Antibody Fv designs against the RNase H type-1 domain-containing protein of Spirodela intermedia

Target sequence (residues written without a prefix): MDTTEAGQWKLNVDGASQGNPGSSGGGGILRDSTGCILFAFSNFYNIQTNTVAEAMAIRDGLFLCEEQNITNIVLESDSKVLVDMLRADSCPHWRLKNIWADIMRCRGRITTITHQFREGNQTADALAAHGVRSRRRTVFSFWQDMPLEARGAHRLERLGIPSLRIHRTPLPASPRQWRIAWRRSGVVTIGR

Starting Fv (H: for heavy and L: for light, each chain numbered sequentially): VH: EVQLQQSGAELVRPGALVKLSCKASGFTLTDYYVHWVKQRPEQGLEWIGWIDVGDGDIIYDPRFRGKASITADTSSNTAYLQLSSLTSEDAAVYYCATNSRYSVSAMEYWGQGTTLTVSA VL: DIQMTQSPSSLFASLGGKVTITCKASQDVDGILAWFQHKPGKGPRLLIHYATNLQPGIPSRFSGSGSGRDYSFSISNLEPEDIATYYCLQHDEYQTFGGGTKLEIK

Computed backbone of the complex, before any changes:
Amino acid sequence: MDTTEAGQWKLNVDGASQGNPGSSGGGGILRDSTGCILFAFSNFYNIQTNTVAEAMAIRDGLFLCEEQNITNIVLESDSKVLVDMLRADSCPHWRLKNIWADIMRCRGRITTITHQFREGNQTADALAAHGVRSRRRTVFSFWQDMPLEARGAHRLERLGIPSLRIHRTPLPASPRQWRIAWRRSGVVTIGR
Amino acid sequence: EVQLQQSGAELVRPGALVKLSCKASGFTLTDYYVHWVKQRPEQGLEWIGWIDVGDGDIIYDPRFRGKASITADTSSNTAYLQLSSLTSEDAAVYYCATNSRYSVSAMEYWGQGTTLTVSA
Amino acid sequence: DIQMTQSPSSLFASLGGKVTITCKASQDVDGILAWFQHKPGKGPRLLIHYATNLQPGIPSRFSGSGSGRDYSFSISNLEPEDIATYYCLQHDEYQTFGGGTKLEIK
């Protein structure tokens, strides 16, 4: 009788590295269909390549999902390389062998794998950067406990507002210019 | 403390078989690769192969296929190198070494080496 | 098969001086290259991994550089304890040592 709305869970992940290889971290956030978080995380990975850090972030996010017995996951990453590998169920990179094996043990929990442009993955990006800076593993159960940059990005993503990317692009001067930028990209660019 | 303790020196005859051991303490081998490395005087270091103790995968340098056999026993936390059909060319010091299954680093921890002498 | 060509095969240098050892790979190894010190009677010692990353406890007078196929290793302010044989290693799926460089100090 009970029709459980088994909503999809959205897992956004990102890796960060200061150099390739360099000091690395990862981060991610799991949200339900209403945009409410179940968890977020940031972690420090020591010296890694970009691709290894991104793979470790996917693994860590999926392990947390496994701990919470979460299935029906939409995995979103801004790594085209890893998204393509996951869609193909194939890993040609030897250095990823064991991280990939760990990811594949959780593969059945994922229903959809989506490449998201960097501008649509800002919460995960902020969490990854926090992992590099803090040099420790942290799991957040409430959005209020996340680092400031991640909280801001999360609010914008939850409201369906494109994340503001602080960049060298001038700020639109009028509300009409904001709506035009929004419709073209879904991202409003802030100037220098 | 992380340690790799190798078995003692061996004196064997040509054509014989020998099994060298490398026991880990302070960590669990199932999280590591174990490598074997040969050092002949004046010949430099030669990598023999590795075992991924976590999943049982093994790779050998082509020069050692048919000569070397690498195994591990997780219950004793020990890796083994077996050498067959011994000749004078096999007389060397043999090292075991490890790195994490998830590390981008090379062989970080090394055993003390086992001297193998082959003589009639 | 990746081949590692290490040069020179031997070196003589003075205390307090600087030496440089090179390794050339037969193909791009993407920085997956380490440097080892080997002294008689001891197991080899990892000095540098991923071409440039100094292991904890290794003095900063040891350094590595390079990319692609071409890698260099240097020791500055040479000390008597630096007498050893040095090896490069490409450390991807298959591991390949360079031929080694024997360092002696006059």
């Amino acid at each position: 009788m009970d029709t459980t709305e088994a909503g999809q869970w959205k897992l956004n992940v990102d890796g960060a590295s200061q150099g390739n290889p360099g000091s690395s971290g990862g981060g991610g956030i799991l949200r339900d269909s209403t945009g409410c978080i179940l968890f977020a995380f940031s972690n420090f990975y020591n010296i890694q390549t970009n691709t290894v850090a991104e793979a470790m972030a996917i693994r860590d996010g999926l392990f947390l999902c496994e701990e919470q017995n979460i299935t029906n996951i939409v995995l979103e990453s801004d790594s085209k390389v890893l998204v393509d590998m996951l869609r193909a169920d194939s890993c040609p990179h030897w250095r990823l062998k064991n991280i990939w094996a760990d990811i594949m043990r959780c593969r059945g929990r994922i229903t959809t794998i989506t490449h998201q442009f960097r501008e649509g993955n800002q919460t995960a990006d902020a969490l990854a950067a926090h992992g590099v800076r803090s040099r420790r593993r942290t799991v957040f159960s409430f959005w209020q406990d996340m680092p400031l940059e991640a909280r801001g990005a999360h609010r914008l993503e939850r409201l369906g507002i494109p994340s503001l990317r602080i960049h060298r692009t001038p700020l639109p001067a009028s509300p009409r210019q904001w709506r035009i930028a929004w419709r073209r990209s879904g991202v409003v660019t802030i100037g220098r | 403390e992380v340690q790799l303790q190798q078995s003692g020196a061996e004196l064997v005859r040509p054509g014989a078989l020998v099994k060298l051991s490398c026991k880990a303490s302070g960590f669990t081998l199932t999280d590591y690769y174990v490598h074997w490395v040969k050092q002949r005087p004046e010949q430099g270091l030669e990598w023999i192969g590795w075992i991924d103790v976590g999943d049982g995968d093994i790779i050998y340098d082509p020069r050692f296929r048919g000569k070397a056999s690498i195994t591990a026993d997780t219950s004793s936390n020990t890796a083994y190198l077996q050498l067959s059909s011994l000749t004078s060319e096999d007389a060397a010091v043999y090292y075991c070494a490890t790195n994490s299954r998830y590390s981008v680093s090379a062989m970080e921890y090394w055993g003390q080496g086992t001297t193998l002498t082959v003589s009639a | 098969d990746i081949q590692m060509t290490q040069s020179p095969s031997s070196l003589f240098a003075s205390l307090g001086g600087k030496v440089t050892i090179t390794c050339k790979a037969s193909q791009d190894v993407d920085g997956i290259l380490a440097w080892f010190q080997h002294k008689p009677g001891k197991g080899p010692r990892l000095l540098i991994h991923y071409a440039t990353n100094l292991q904890p406890g290794i003095p900063s007078r040891f350094s590595g550089s390079g990319s692609g196929r071409d890698y260099s290793f240097s020791i500055s302010n040479l000390e008597p304890e630096d007498i050893a044989t040095y090896y490069c290693l490409q450390h991807d799926e298959y591991q390949t040592f360079g031929g080694g460089t024997k360092l002696e100090i006059k």

All structures and outcomes here are computed rather than measured, and real binding may differ.

1. The mutation is D to S at position H:55, in CDR-H2, and its predicted consequence for complex formation is a loss relative to the starting design. H:D55 forms a salt bridge with target K97, as do its neighbours H:D52 and H:D57. Serine is shorter and uncharged, and the variant has no reliable placement on the target. The neighbouring acids apparently cannot make up for the missing charge. The starting design remains the running best.

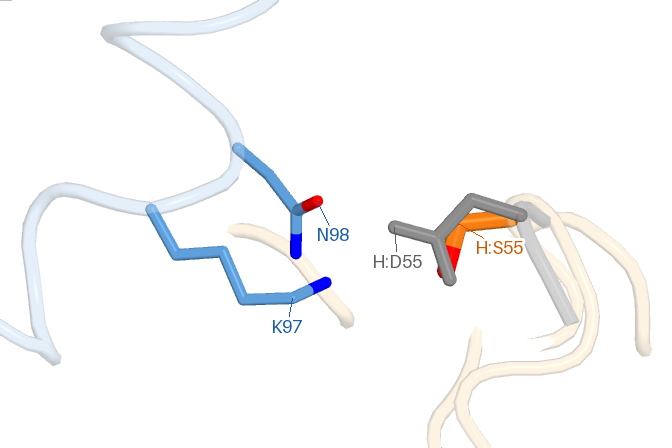
D to S at position H:55 near target K97 and N98, with the variant laid onto the earlier pose, the old side chain in gray, the new one in orange and target residues in blue. In every panel, a dashed line is a polar contact in that particular model; the text goes by what most predictions agree on, which may be fewer bonds.

2. With N to Y at position L:53 in place, the binder is predicted to outbind the running best. This CDR-L2 asparagine only grazes target P21 and I47. Tyrosine rests against P21, G22 and I47 and hydrogen bonds to the P21 backbone, although L:Y50 gives up its contact with T49. The larger ring probably helps by covering a nonpolar patch at the edge of the asparagine's reach. The mutation is carried forward.

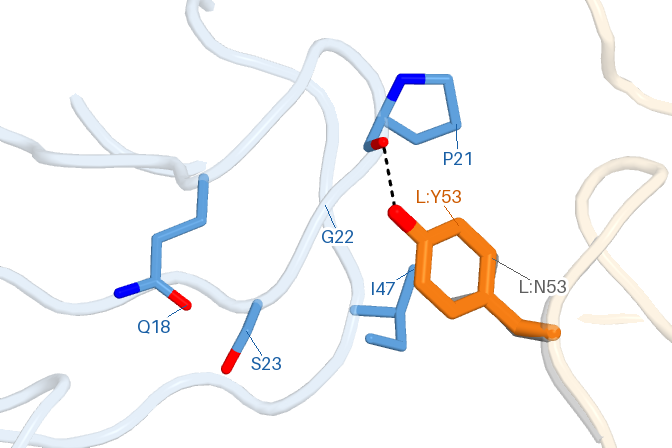
N to Y at position L:53 beside target P21, G22 and I47, with the old binder laid onto the new pose.

3. The change is Y to G at position H:32, in CDR-H1, and the modelled hold on the target becomes much looser. H:Y32 has no persistent target contact in the running best, yet the glycine variant yields no dependable complex, so the contacts do not explain the result. One possibility is that the ring supports the surrounding loops, which glycine would leave more mobile. Tyrosine stays.

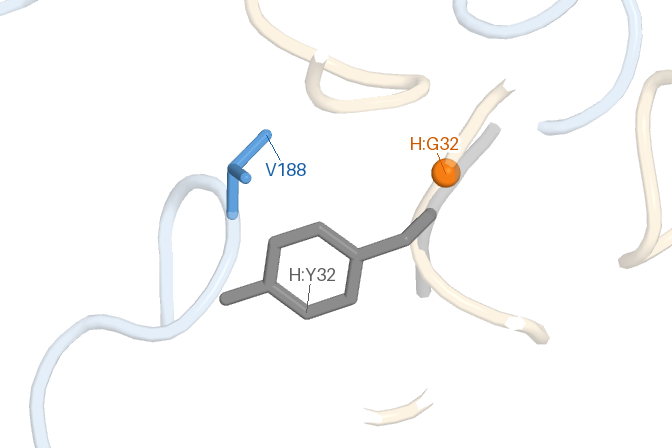
Y to G at position H:32, shown with target V188.

4. Under Y to R at position H:102, in CDR-H3, interaction with the target is expected to be disfavoured. The tyrosine lies against target N98. Arginine trades that packing for a salt bridge with target D102, but also brings its positive charge close to R105. Repulsion and the loss of the ring plausibly cost more than the new ion pair returns. The running best is unchanged.

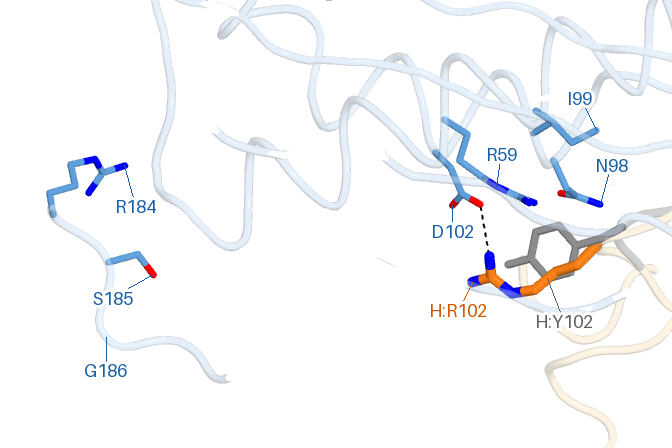
Y to R at position H:102 among target R59, N98, I99, D102 and R184.

5. Together, E to A at position H:108 and E to L at position L:93 are predicted to leave binding about as it is. Neither residue at H:108, in CDR-H3, keeps up a contact with the target. At L:93, in CDR-L3, leucine leans on target W94 as glutamate does, which suggests that this contact needs no charge. L:D92 gains a hydrogen bond to W94, while H:W50 loses its packing on W94 and L:Y53 its packing on G22. These shifts may offset one another, and neither mutation is kept.

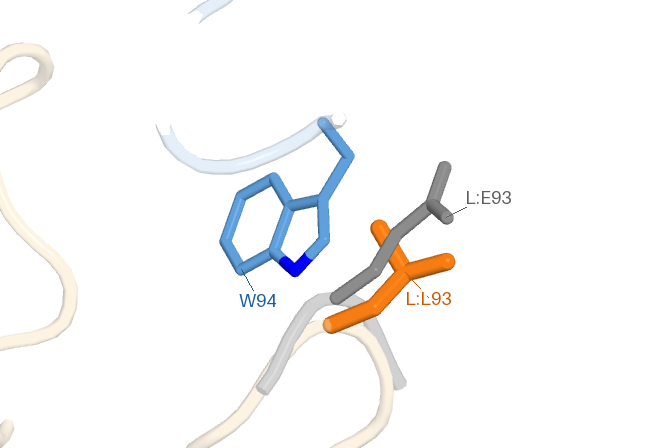
E to L at position L:93 next to target W94.

6. The variant with R to K at position H:101, modelled with the target, is seemingly a far weaker binder. This CDR-H3 arginine packs against target N98 and hydrogen bonds to it through both side chain and backbone, despite sitting near the like charge of K97. Lysine keeps the charge, but the model finds no convincing pose for it. What matters is probably the flat guanidinium group, with its broad surface and spread of hydrogen bond donors. Arginine is retained.

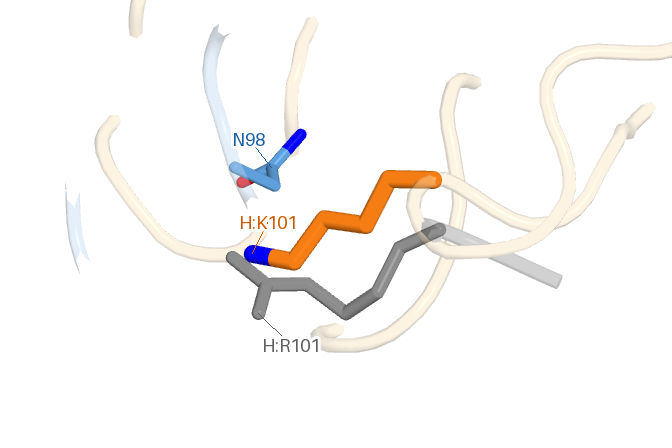
R to K at position H:101 beside target N98.

7. For D to L at position H:52, in CDR-H2, the computed consequence for complex formation is a large loss. H:D52 links adjacent target residues, forming a salt bridge with K97 and a hydrogen bond with N98. Leucine has a similar branched shape but can make neither interaction, and the binder no longer settles into a clear position. A nonpolar group seems ill suited to this polar spot, and the mutation is dropped.

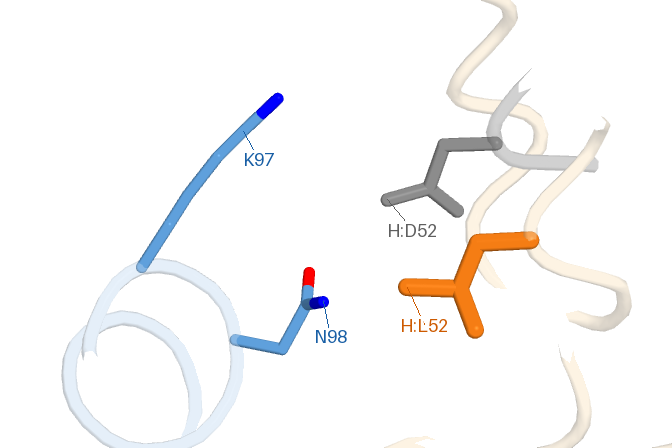
D to L at position H:52 facing target K97 and N98.

8. With D to T at position H:55 and Y to H at position H:102, the binder is predicted to fall far short of the running best. Threonine removes the charge that pairs with target K97, and histidine puts a smaller, more polar ring where tyrosine meets N98. The modelled complex is too uncertain to show new contacts. The result agrees with step 1 on the value of an acid at H:55, but the share due to each mutation is unknown. Both are set aside.

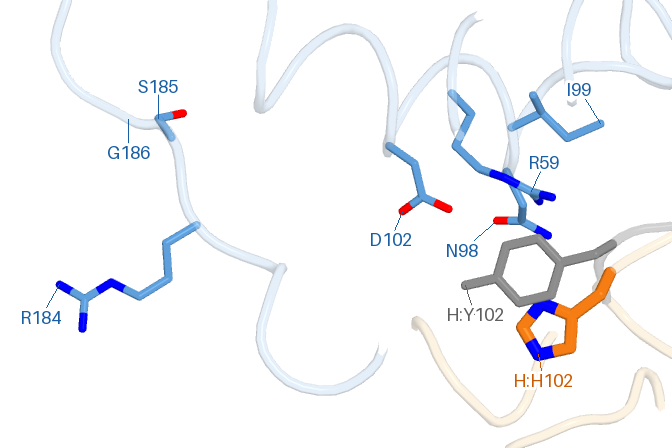
Y to H at position H:102 among target R59, N98, I99, D102 and R184.

9. The changes are R to Y at position H:101 and Y to T at position L:50, and the predicted grip on the target is much looser. The first removes the arginine that bonds with target N98. The second, in CDR-L2, replaces a ring that covers P21 and I47 with a short side chain unlikely to span them. No trustworthy pose emerges. Given step 6, losing the arginine could be enough on its own, so this says little about L:50 alone. Neither is carried forward.

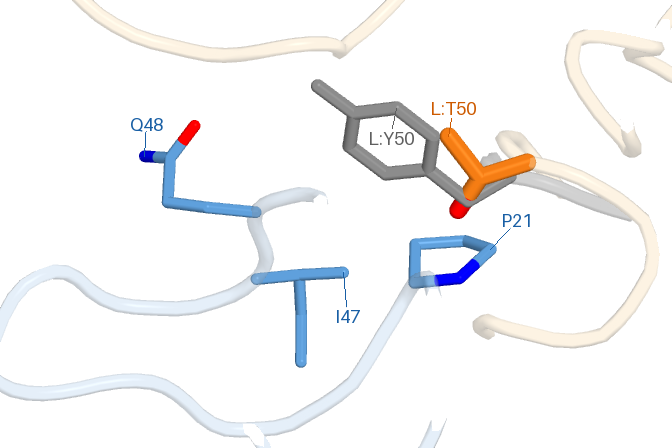
Y to T at position L:50 near target P21, I47 and Q48.

10. Under V to F at position H:104, in CDR-H3, the model disfavours interaction with the target. Valine nestles against both W94 and R95 of the target, whereas phenylalanine keeps only the R95 contact. The space seems to suit a compact side chain, and a bulky ring may be unable to sit there while also meeting W94. The running best keeps its valine.

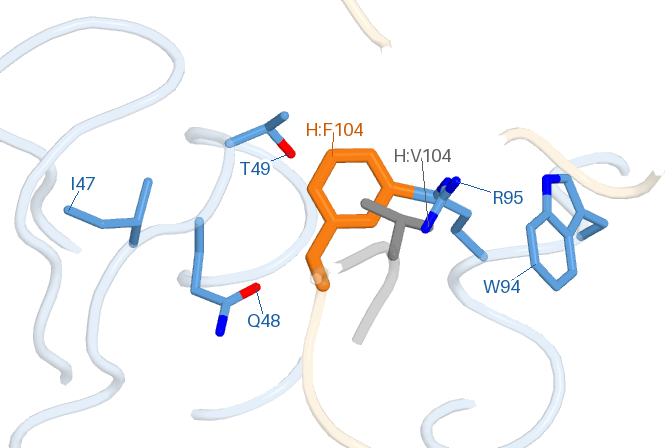
V to F at position H:104 with target I47, Q48, T49, W94 and R95.

11. What D to N at position H:52 does to predicted binding is weaken it sharply. Asparagine is nearly the same size as aspartate and could in principle still hydrogen bond to target N98, but it cannot form the salt bridge with K97. The variant has no well-defined place on the target. Together with step 7, this suggests that shape and polarity are not enough here without the negative charge. Aspartate stays.

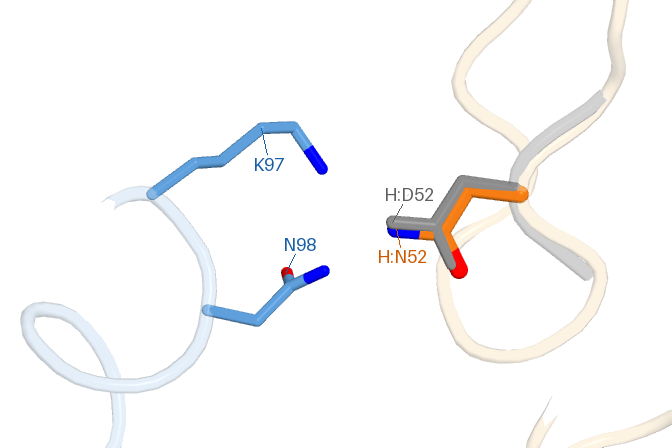
D to N at position H:52 near target K97 and N98, with the variant laid onto the earlier pose.

12. The variant with Y to F at position H:102 and V to P at position H:104, modelled with the target, is seemingly a far stronger binder. H:F102 keeps the packing on target N98 and also meets R184. H:P104 preserves the contacts with W94 and R95 and adds a backbone hydrogen bond to R95. Nearby, H:S103 gains a hydrogen bond to Q48, and both L:Y50 and the backbone of L:H91 now bond to R95. The H:Y33 hydrogen bond to N98 and the L:D30 salt bridge with R95 are lost. Proline may fix CDR-H3 in a shape that fits around R95, although this step cannot divide the credit between the mutations. Both enter the running best.

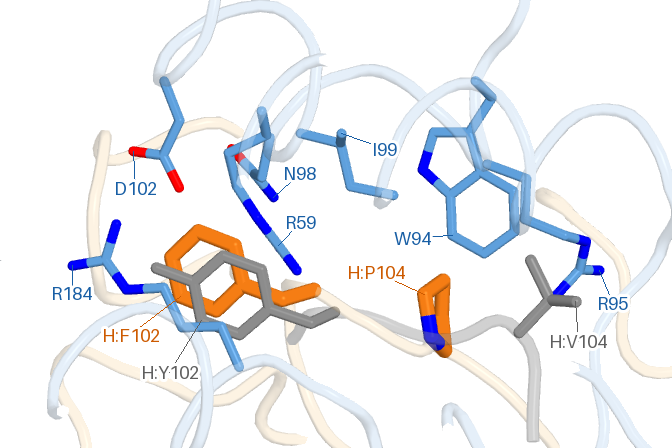
Y to F at position H:102 and V to P at position H:104 against target W94, R95, N98 and R184.

13. For P to G at position H:104, the expected consequence for complex formation is a large loss. Glycine keeps the backbone hydrogen bond to target R95 but has no side chain to press against W94 and R95. H:S103 loses its bond to Q48, while H:Y33 regains its bond to N98 and H:D57 packs against K97. The backbone bond alone appears insufficient, and proline probably contributes both a snug nonpolar surface and stiffness in the loop. Proline is retained.

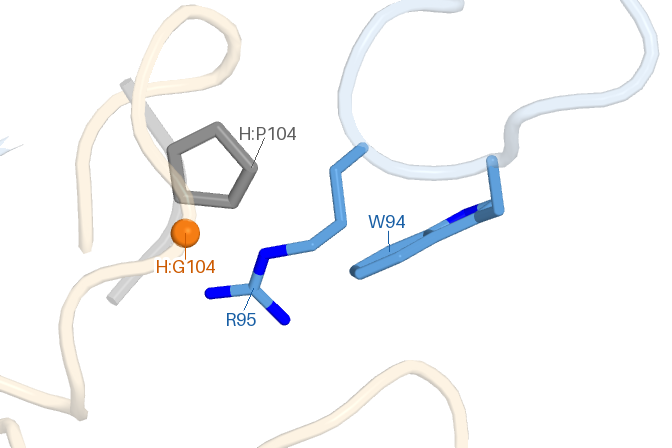
P to G at position H:104 beside target W94 and R95.

14. With D to A at position H:57 and F to Y at position H:102, the binder appears in the model to roughly match the running best. Alanine, in CDR-H2, gives up the salt bridge with target K97 and makes no lasting contact. Tyrosine lies against N98 and R184 as phenylalanine does, and adds a hydrogen bond to R184. Either both mutations matter little or their effects cancel. The tolerance for tyrosine hints that proline supplies much of the gain in step 12, though the accompanying alanine leaves this unproven. Neither mutation is adopted.

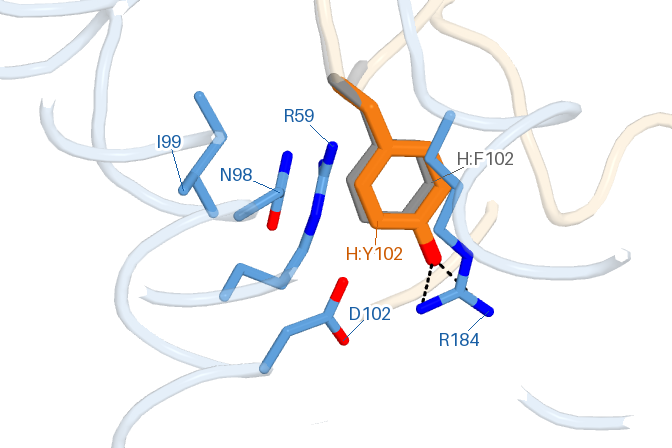
F to Y at position H:102 among target R59, N98, I99, D102 and R184.

15. The changes are D to E at position H:52 and D to G at position L:92, and the computed hold on the target is much looser. The binder shifts to a different pose. H:E52 hydrogen bonds to target T51 instead of engaging K97 and N98. In CDR-L3, the L:D92 salt bridge with R95 disappears, and glycine only brushes G19 and N20. H:W50 also leaves W94, and H:R101 moves away from K97 and stops packing on N98. Glutamate may be too long for its site, or R95 may need its acidic partner, and the pair cannot distinguish these explanations. The running best stands.

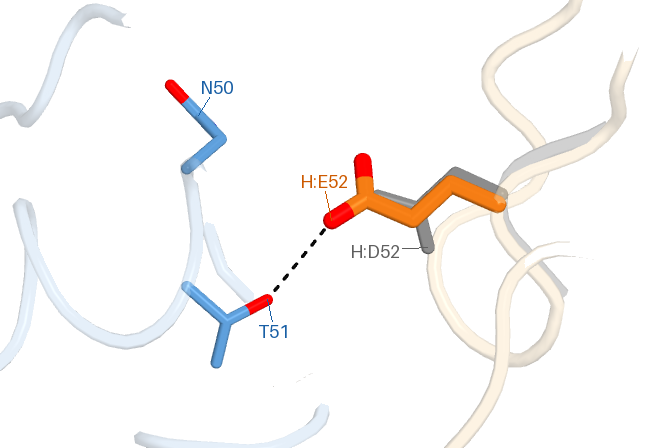
D to E at position H:52 with target N50 and T51, the old binder laid onto the new pose.

16. Under D to L at position H:52 combined with P to Y at position H:104, interaction with the target is predicted to be strongly disfavoured. Leucine removes the polar links to target K97 and N98, while tyrosine puts a large ring where proline fits against W94 and R95. The model cannot place this variant with any certainty. Leucine alone is very costly in step 7, so any added harm from bulk at H:104 is only an inference from step 10. Both mutations are discarded.

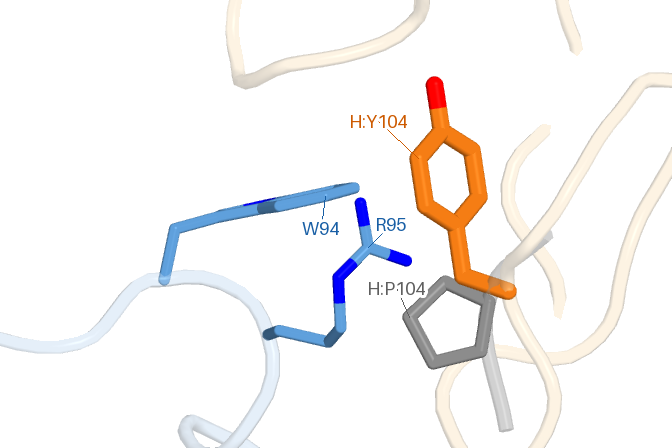
P to Y at position H:104 near target W94 and R95, with the variant laid onto the earlier pose.

17. What R to Y at position H:101 and Y to E at position L:50 do to modelled binding is weaken it greatly. The arginine that engages target N98 is gone, as is the light-chain ring that covers P21 and I47 and hydrogen bonds to R95. Glutamate could in principle pair with R95, but it is a poor cover for nonpolar residues, and no credible complex results. As in step 9, the effect at L:50 cannot be separated from the loss of H:R101. Neither mutation is kept.

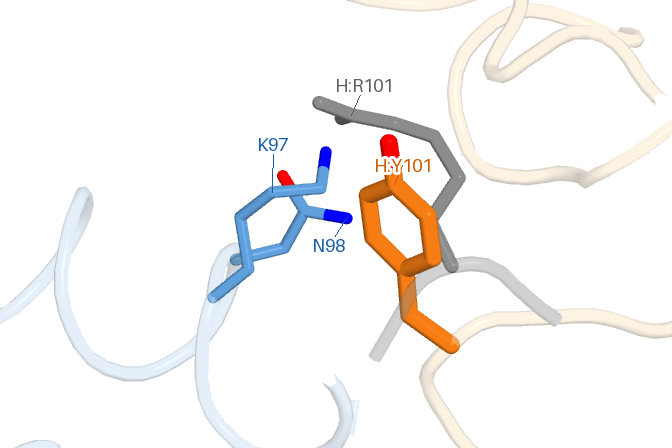
R to Y at position H:101 near target K97 and N98, with the variant laid onto the earlier pose.

The best design overall comes from step 12 and carries N to Y at position L:53, Y to F at position H:102 and V to P at position H:104. It has a confidently modelled interface and is predicted to bind far better than the starting design.

Final Fv: VH: EVQLQQSGAELVRPGALVKLSCKASGFTLTDYYVHWVKQRPEQGLEWIGWIDVGDGDIIYDPRFRGKASITADTSSNTAYLQLSSLTSEDAAVYYCATNSRFSPSAMEYWGQGTTLTVSA VL: DIQMTQSPSSLFASLGGKVTITCKASQDVDGILAWFQHKPGKGPRLLIHYATYLQPGIPSRFSGSGSGRDYSFSISNLEPEDIATYYCLQHDEYQTFGGGTKLEIK

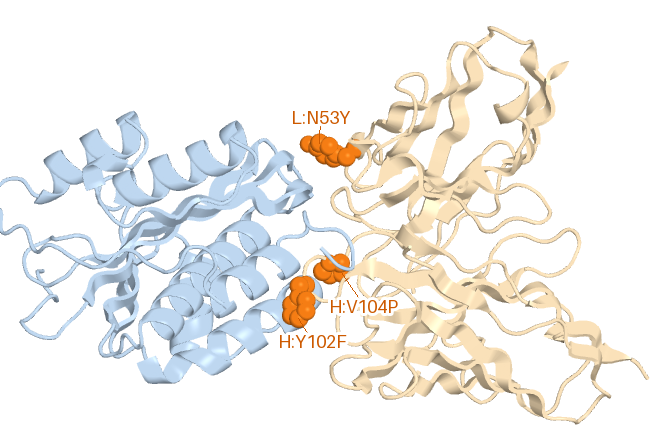
The whole final complex, with the target in pale blue, the binder in pale orange and the side chains that differ from the start as orange spheres.

The predictions favour a binder centred on the helical target residues W94, R95, K97 and N98. K97 calls for acidic partners, above all aspartate at H:52 and also at H:55, while H:D57 may be more dispensable. N98 is best served by arginine at H:101, with phenylalanine or tyrosine at H:102 lying across it and R184. W94 and R95 favour a compact, rigid residue at H:104, proline being the best tried. Around it, H:Y33, H:W50 and L:E93 enclose W94, and L:I32, L:Y50, L:H91 and L:D92 surround R95, though their individual contributions are not isolated.

At the edges, the predictions favour tyrosine at L:53, which joins L:Y50 over P21 and I47. They also favour keeping H:Y32, which in the final model packs against target I190 along with H:V2, H:F27 and H:Y109. The changes they disfavour are neutral replacements at H:52 or H:55, lysine in place of H:R101, arginine at H:102, a bulky ring at H:104, and glycine at H:104 or H:32.